# Side-chain changes in a minibinder against a Corynebacterium DUF4265 protein

Target, a DUF4265 domain-containing protein from Corynebacterium: MNQPKRHLRSTPPSPHPSPSPRTASTVRTVTARVDPAPGRPAGVPSESLVTWDIGGGHYVIRSVPVVATHLTHGDIVACSESDGRLFVDELVLHGGGHTIRMLVDENHPGARPGLRDRLAVQLIRSGCVVEKLGHHILAIGVGPDVDSGDIGTLCDSWEDTGVVKVLG

Starting binder, 75 residues in three helices: MSDNEELLEGLNKFFEKFQELDDDPDYTDEELEKAMEEFEEMFDEFWSKSGNLSDEVIEFYEEVEVYQASLFDKR

Folding the sequences together gives this model.
Amino acid sequence: MNQPKRHLRSTPPSPHPSPSPRTASTVRTVTARVDPAPGRPAGVPSESLVTWDIGGGHYVIRSVPVVATHLTHGDIVACSESDGRLFVDELVLHGGGHTIRMLVDENHPGARPGLRDRLAVQLIRSGCVVEKLGHHILAIGVGPDVDSGDIGTLCDSWEDTGVVKVLG
Amino acid sequence: MSDNEELLEGLNKFFEKFQELDDDPDYTDEELEKAMEEFEEMFDEFWSKSGNLSDEVIEFYEEVEVYQASLFDKR
Repeated sequence: MNQPKRHLRSTPPSPHPSPSPRTASTVRTVTARVDPAPGRPAGVPSESLVTWDIGGGHYVIRSVPVVATHLTHGDIVACSESDGRLFVDELVLHGGGHTIRMLVDENHPGARPGLRDRLAVQLIRSGCVVEKLGHHILAIGVGPDVDSGDIGTLCDSWEDTGVVKVLG
Repeated sequence: MSDNEELLEGLNKFFEKFQELDDDPDYTDEELEKAMEEFEEMFDEFWSKSGNLSDEVIEFYEEVEVYQASLFDKR
């Protein structure tokens, strides 16, 4: 009898339209424009996002938006080209996920080499998409198929040890 | 001045500094790295106060952090 694979053998299909792998393997960078919050000094006007081109001017967000907080990993957006750059025109479909952002203090006495990488690996193994941003940020895309309570418990346990702070 | 007001003021100064570098086609790697090191000094203050900061200040910190990293990646 053959042993089953060591990794997860079944990932349930997304409840959203599946991107076509034929053109969706094409990675495209898109720009999401961001208006500053009312009453705040000028902010960063845009965020670059990694996407999969799924055809028809539609793109699936594969990175974890941090500045463009109206967008989430797994969302489908419509984009148009201007001067060789793709810009997000509108959200077509929410992917059903959400974002957790945390600061990691790599200088903490309990933080050992590669702390942010070690946390990211654990989150990826739990089914999340994780991005390291700047020097201190982990941005976590929690998809609809991931138990968000389990992820919240994990992040809270790290916050309790003093090596991270959950933002937000 | 409240912690929120102090940090927002500091974040705005760094955001403007990074914008000046972004707008200057002749900026040097040394100029960017110095600004990034100065911004890093702000992290300890932000960390110690983050539990009591407004969402606006927290979001702006994230914006500036991402912005300075994007300038570094363009080099």

The starting binder lay across a largely hydrophobic patch of the target's strands, including Val44, Leu103, Leu133 and Ile137. Arg40, Arg101, Asp105, His135 and His136 offered polar partners. All structures and binding effects here were computed, not measured, and may be mistaken.

Each variant was built on the best design so far, the incumbent, and compared with it. All changes were in the binder.

## 1. p.Asp55Glu, p.Glu56Asp and p.Tyr61Arg

These helix 3 changes seemed to leave predicted affinity far lower, and the starting design stayed the incumbent. Binder Asp55 had made no lasting contact, Glu56 had rested against target Arg40, and Tyr61 against target Leu103. The variant could not be placed reliably on the target. Putting a charge beside a leucine may have been costly, but the changes were not tested separately.

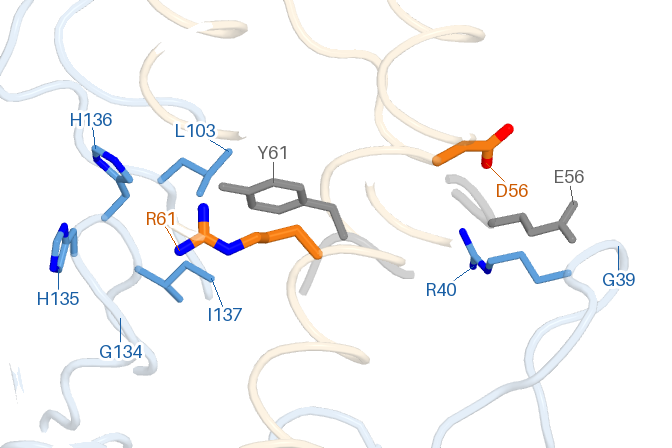
p.Tyr61Arg and p.Glu56Asp near target Arg40, Leu103 and His136, with old side chains gray, new ones orange and target residues blue. Each close-up shows one of several predicted models, with close polar atoms joined by dashes; the text counts only contacts that most of the models share.

## 2. p.Phe43Tyr

The p.Phe43Tyr variant was predicted to bind less tightly than the incumbent and was dropped. From helix 2, Phe43 had lain against target Leu103, Asp105 and His136. With tyrosine, no dependable binding arrangement emerged. The only addition was a hydroxyl, which perhaps lacked room or a hydrogen-bond partner.

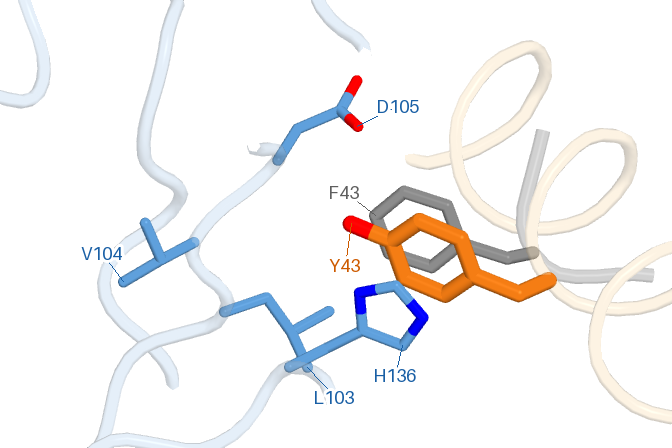
p.Phe43Tyr beside target Leu103, Asp105 and His136.

## 3. p.Phe60Ala

With p.Phe60Ala applied, modelled binding was greatly enhanced, and this variant became the incumbent. Phe60, in helix 3, had leaned on target Arg40, whereas alanine made no lasting contact. The binder shifted: its Glu40 traded contacts with the target's His135 and His136 side chains for a backbone hydrogen bond and packing at His135, and its Asp44 gained a hydrogen bond to His136. The bulky ring may have obstructed a better overall fit.

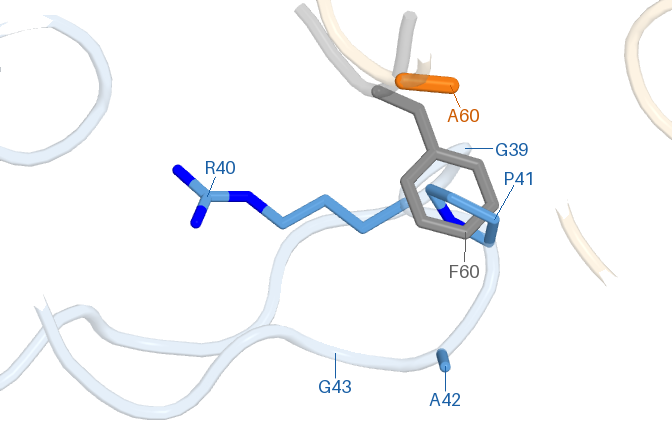
p.Phe60Ala near target Arg40, Pro41 and Ala42.

## 4. p.Glu40Asp

When p.Glu40Asp was applied, predicted binding went up, and the change was carried forward. In helix 2, aspartate still packed against target His135, hydrogen-bonded to its side chain instead of its backbone, and added a salt bridge to target Arg6. Being one methylene shorter probably placed the same charge better.

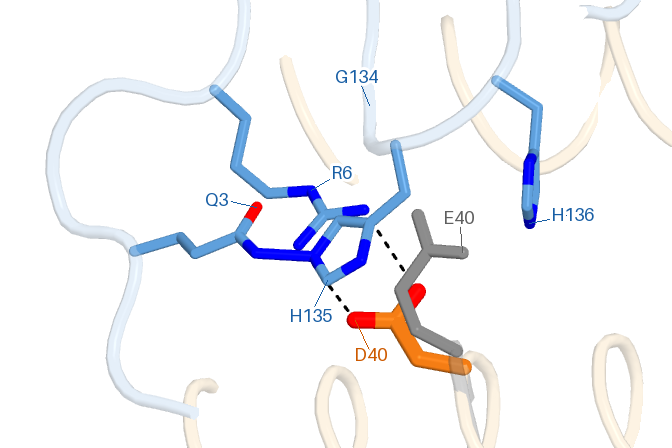
p.Glu40Asp with target Arg6, His135 and His136.

## 5. p.Asp44Ser, p.Tyr67Ile and p.Ala69Glu

This combination appeared to leave computed affinity much lower and was discarded. In helix 2, Ser44 lost aspartate's hydrogen bond to target His136. In helix 3, Ile67 lost tyrosine's faint contact with target Val44 and Pro45, while Glu69 pressed on target Leu133, which alanine had only grazed. The binder also moved. Both the missing bond and a charge against leucine were plausible costs.

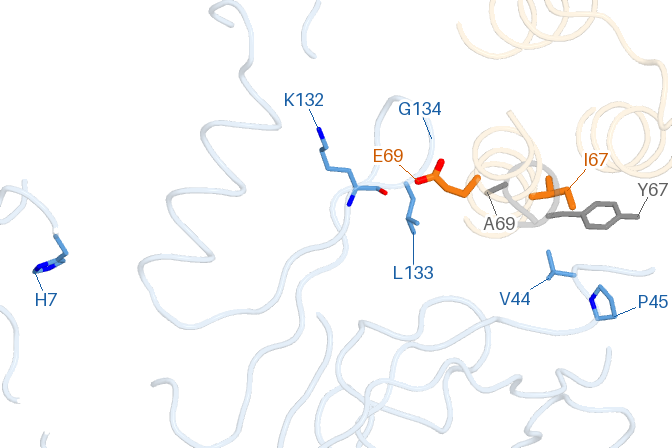
p.Ala69Glu and p.Tyr67Ile near target Val44, Pro45 and Leu133.

## 6. p.Asp44Gln

The p.Asp44Gln variant bound less tightly in the prediction, so aspartate stayed. Glutamine kept the hydrogen bond to target His136 and added bonds to Asp105 and Asn107, although binder Glu63 lost its packing on target Val44. Extra hydrogen bonds were no guarantee of improvement. Aspartate's charge or shorter reach may have suited the histidine better.

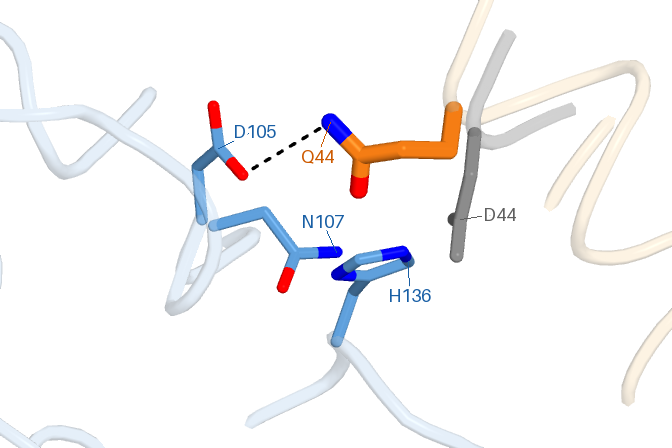
p.Asp44Gln with target Asp105, Asn107 and His136.

## 7. p.Glu63Gln

With p.Glu63Gln applied, predicted binding was roughly maintained, and the incumbent stood. In helix 3, Glu63 had formed a salt bridge with target Arg40 and packed against Val44. Glutamine instead hydrogen-bonded to the Val44 backbone and touched target Val67. One polar interaction apparently substituted for the other.

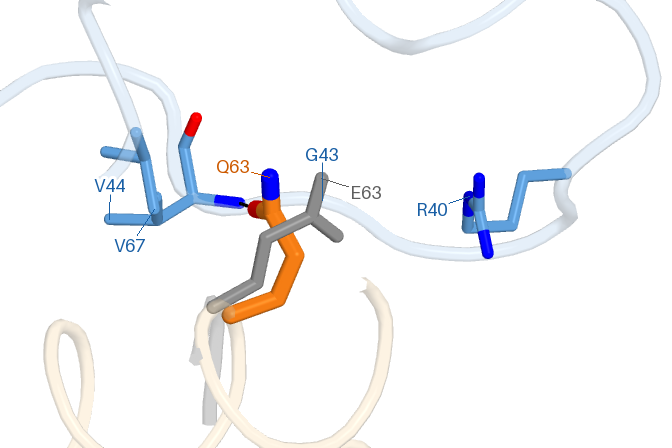
p.Glu63Gln among target Arg40, Val44 and Val67.

## 8. p.Glu33His, p.Leu53Val and p.Asp55Glu

When these changes were made, expected binding fell sharply, and none was kept. His33, in helix 2, lost a marginal contact with target Asn2. In the loop, Leu53 had brushed target Leu103 and Lys165, but valine reached only Lys165. Binder Asp55 had packed on target Leu167 and hydrogen-bonded to the Gly168 backbone, whereas glutamate merely skimmed Leu167. This was the second steep predicted loss involving p.Asp55Glu, which made it a suspect, though it was never tested alone.

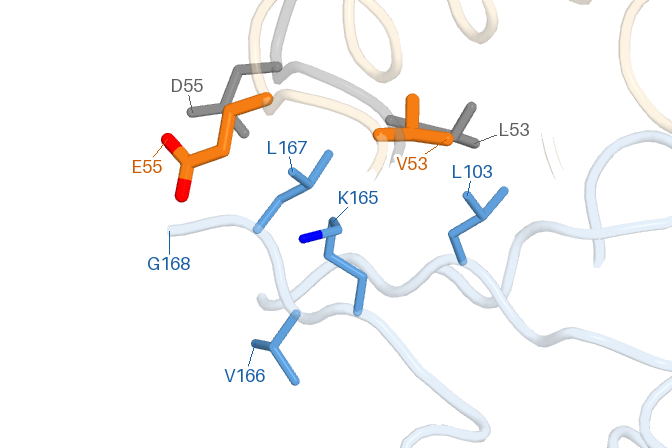
p.Asp55Glu and p.Leu53Val near target Leu103, Lys165, Leu167 and Gly168.

## 9. p.Phe15Pro, p.Glu37Pro and p.Glu56Phe

These changes seemed to leave modelled affinity far lower and were set aside. Phe15, in helix 1, had covered target Ala42, Gly43 and Val44; proline touched only Pro41. Binder positions 37 and 56 had little or no target contact before or after. The binder shifted, and its Asp44 lost the bond to target His136. Proline lacks the backbone NH that a helix needs, so prolines within helices 1 and 2 may have distorted the scaffold.

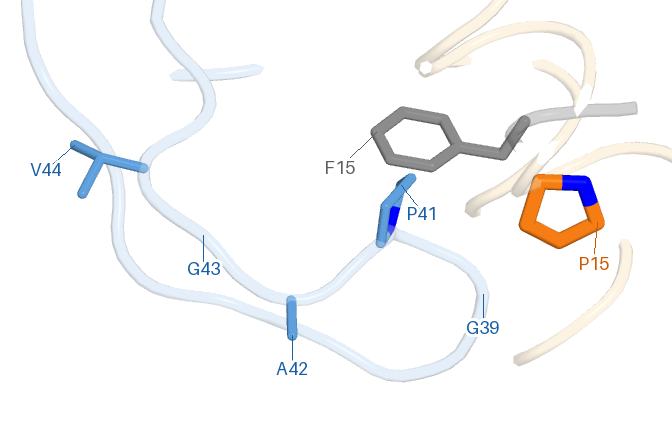
p.Phe15Pro beside target Pro41, Ala42, Gly43 and Val44.

## 10. p.Asn12Asp, p.Ile58Leu and p.Phe72Leu

This variant was computed to bind much less tightly, and the incumbent remained. Asp12, in helix 1, lost asparagine's contact with target Pro41. In helix 3, Leu58 kept target Lys165 and Leu167 but lost Leu103, and Leu72 gave up phenylalanine's contacts with target Gln3 and Pro4. As the binder moved, its Phe15 and Phe43 also lost packing. These modest substitutions may together have loosened the fit.

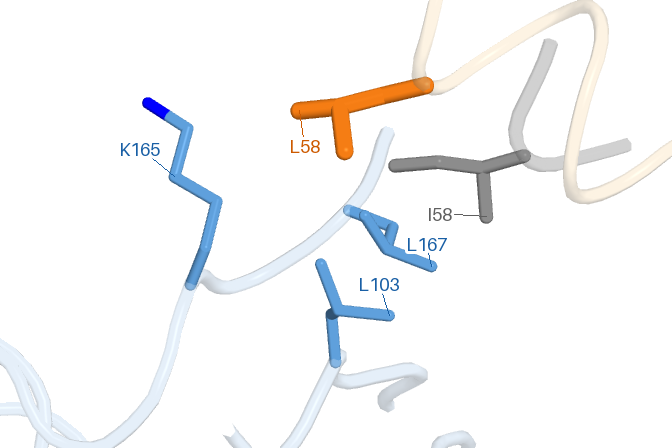
p.Ile58Leu with target Leu103, Lys165 and Leu167.

## 11. p.Asp44Ala

With p.Asp44Ala applied, predicted binding was greatly reduced, so aspartate again stayed. Alanine could not hydrogen-bond to target His136 and made no other lasting contact. Alongside the smaller predicted loss with glutamine, which kept that bond, this suggested that the bond mattered and that aspartate supplied it best.

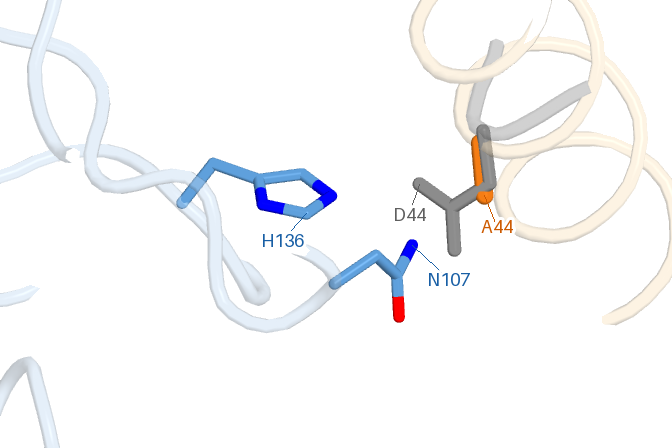
p.Asp44Ala near target Asn107 and His136.

## 12. p.Met36Glu, p.Asp55Asn and p.Glu62Phe

When these changes were applied, computed binding stayed about flat, and they were not adopted. Glu36, in helix 2, lost methionine's packing on target Arg6. Asn55 kept target Leu167 but lost the Gly168 bond. In helix 3, Phe62 retained glutamate's packing on target Val66, Arg101 and Ile137 and added Leu103 and Leu167. Binder Glu59 took over the salt bridge to Arg101. Gains and losses may have cancelled.

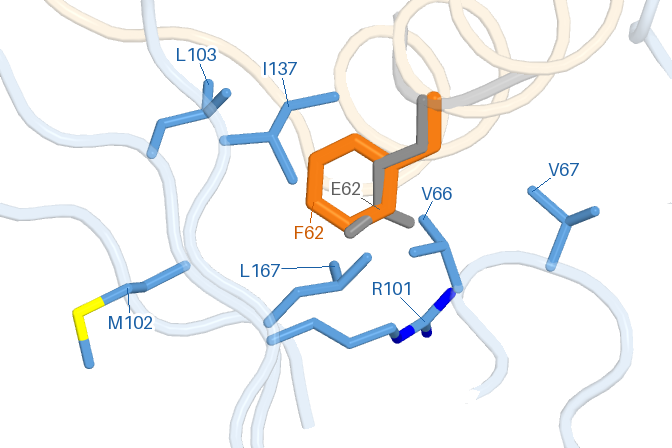
p.Glu62Phe among target Val66, Arg101, Leu103, Ile137 and Leu167.

## 13. p.Glu56Met, p.Glu65Ile and p.Arg75Val

These changes appeared to leave predicted affinity where it was, and the incumbent was retained. In helix 3, Ile65 lost glutamate's salt bridge to target Arg6, kept Leu133 and Ile137, and added Gly134. Binder Met56 only grazed target Gly39 and Arg40, and the terminal residue 75 remained unengaged. Nonpolar packing possibly made up for the lost charge pair.

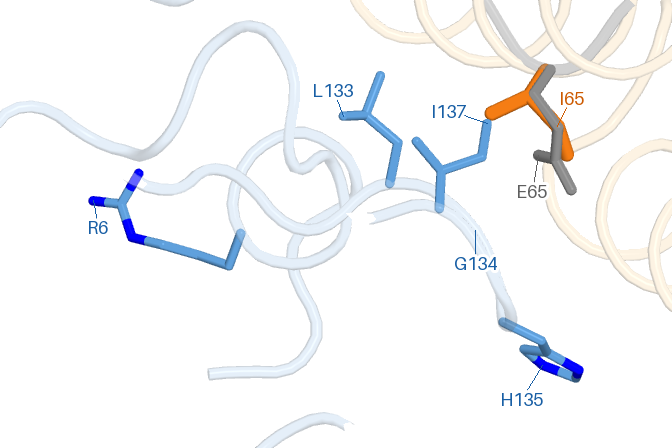
p.Glu65Ile with target Arg6, Leu133, Gly134 and Ile137.

## 14. p.Gly51Arg, p.Glu62Phe and p.Ser70Gln

This variant was predicted to bind more tightly and became the incumbent. Binder positions 51 and 70 had both been unengaged. From the loop, Arg51 formed a salt bridge with target Asp105 and a hydrogen bond to the Asn107 backbone. From helix 3, Gln70 bonded to the backbone of target Ser46 and Ser48 and packed on Glu47.

Phe62 added target Leu167 to its position's contacts, binder Glu59 again took over the bridge to Arg101, and binder Asp55 paired with target Lys165. Longer polar side chains around a more hydrophobic centre plausibly helped, but no single change could be credited.

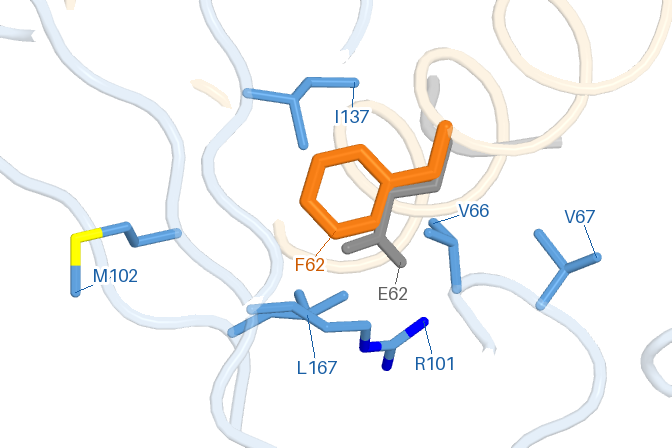
p.Glu62Phe among target Val66, Arg101, Ile137 and Leu167.

## 15. p.Asp3Pro

With p.Asp3Pro applied, modelled binding was essentially maintained, and the change was not kept. Neither residue engaged the target. Elsewhere, binder Asp40 regained its bridge to target Arg6 and binder Phe72 touched target Leu8, without evident benefit. Proline was probably tolerated because a helix's first turn does not need its backbone NH.

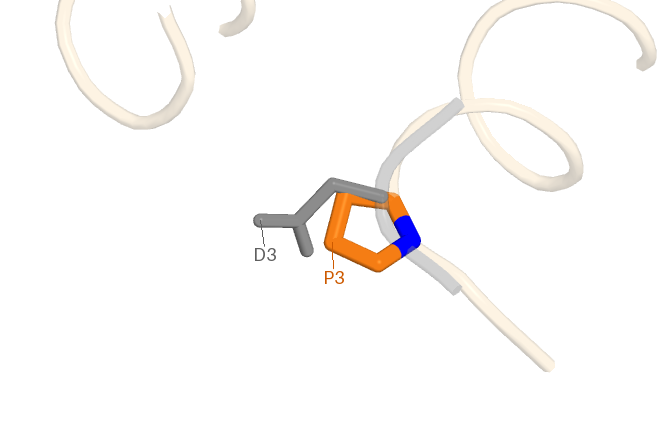
p.Asp3Pro, with no target residue close enough to be drawn.

## 16. p.Tyr67Thr

When p.Tyr67Thr was applied, predicted binding stayed about level, and the incumbent stood. In helix 3, Tyr67 had packed against target Val44, which the smaller threonine only brushed. The ring seemed to contribute little.

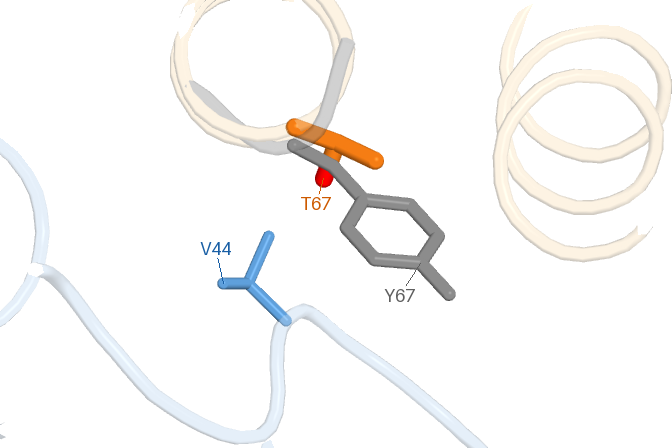
p.Tyr67Thr beside target Val44.

## What the predictions favored

The best design was variant 14, carrying p.Glu40Asp, p.Gly51Arg, p.Phe60Ala, p.Glu62Phe and p.Ser70Gln. It was predicted to bind far better than the starting design, with a confidently modelled interface.

Final binder: MSDNEELLEGLNKFFEKFQELDDDPDYTDEELEKAMEEFDEMFDEFWSKSRNLSDEVIEAYFEVEVYQAQLFDKR

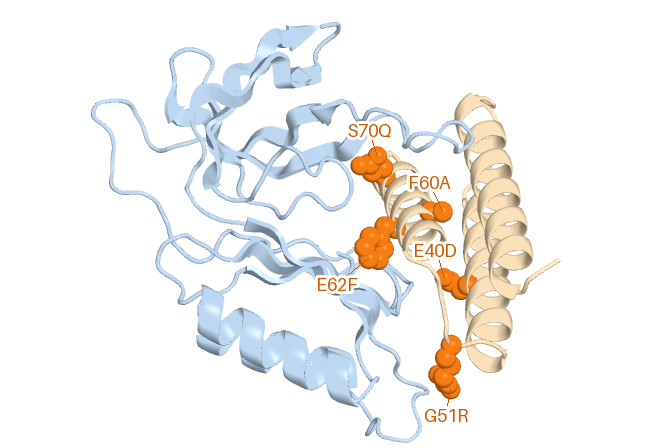
The final complex, with the target pale blue, the binder pale orange and side chains differing from the start as orange spheres.

The predictions favored a hydrophobic, largely aromatic centre. Binder Trp47, Ile58 and Tyr61 covered target Leu103, Phe43 met His136, and Phe62 lay against Val66, Ile137 and Leu167. Binder Phe15 covered target Ala42 to Val44. Of these positions, only 43 was tested alone, and it preferred phenylalanine to tyrosine.

The clearest preferences were for alanine over phenylalanine at binder position 60 and for aspartate at 40 and 44, facing target His135 and His136. The best design also paired binder Arg51, Asp55 and Glu59 with target Asp105, Lys165 and Arg101, respectively, and used Gln70 to reach exposed target backbone. Binder positions 3, 63 and 67 tolerated the single changes tried.

The predictions argued against restoring the ring at 60, adding a hydroxyl at 43 or replacing Asp44. Less certainly, since they came in combinations, they discouraged mid-helix prolines, glutamate at 55 and arginine at 61.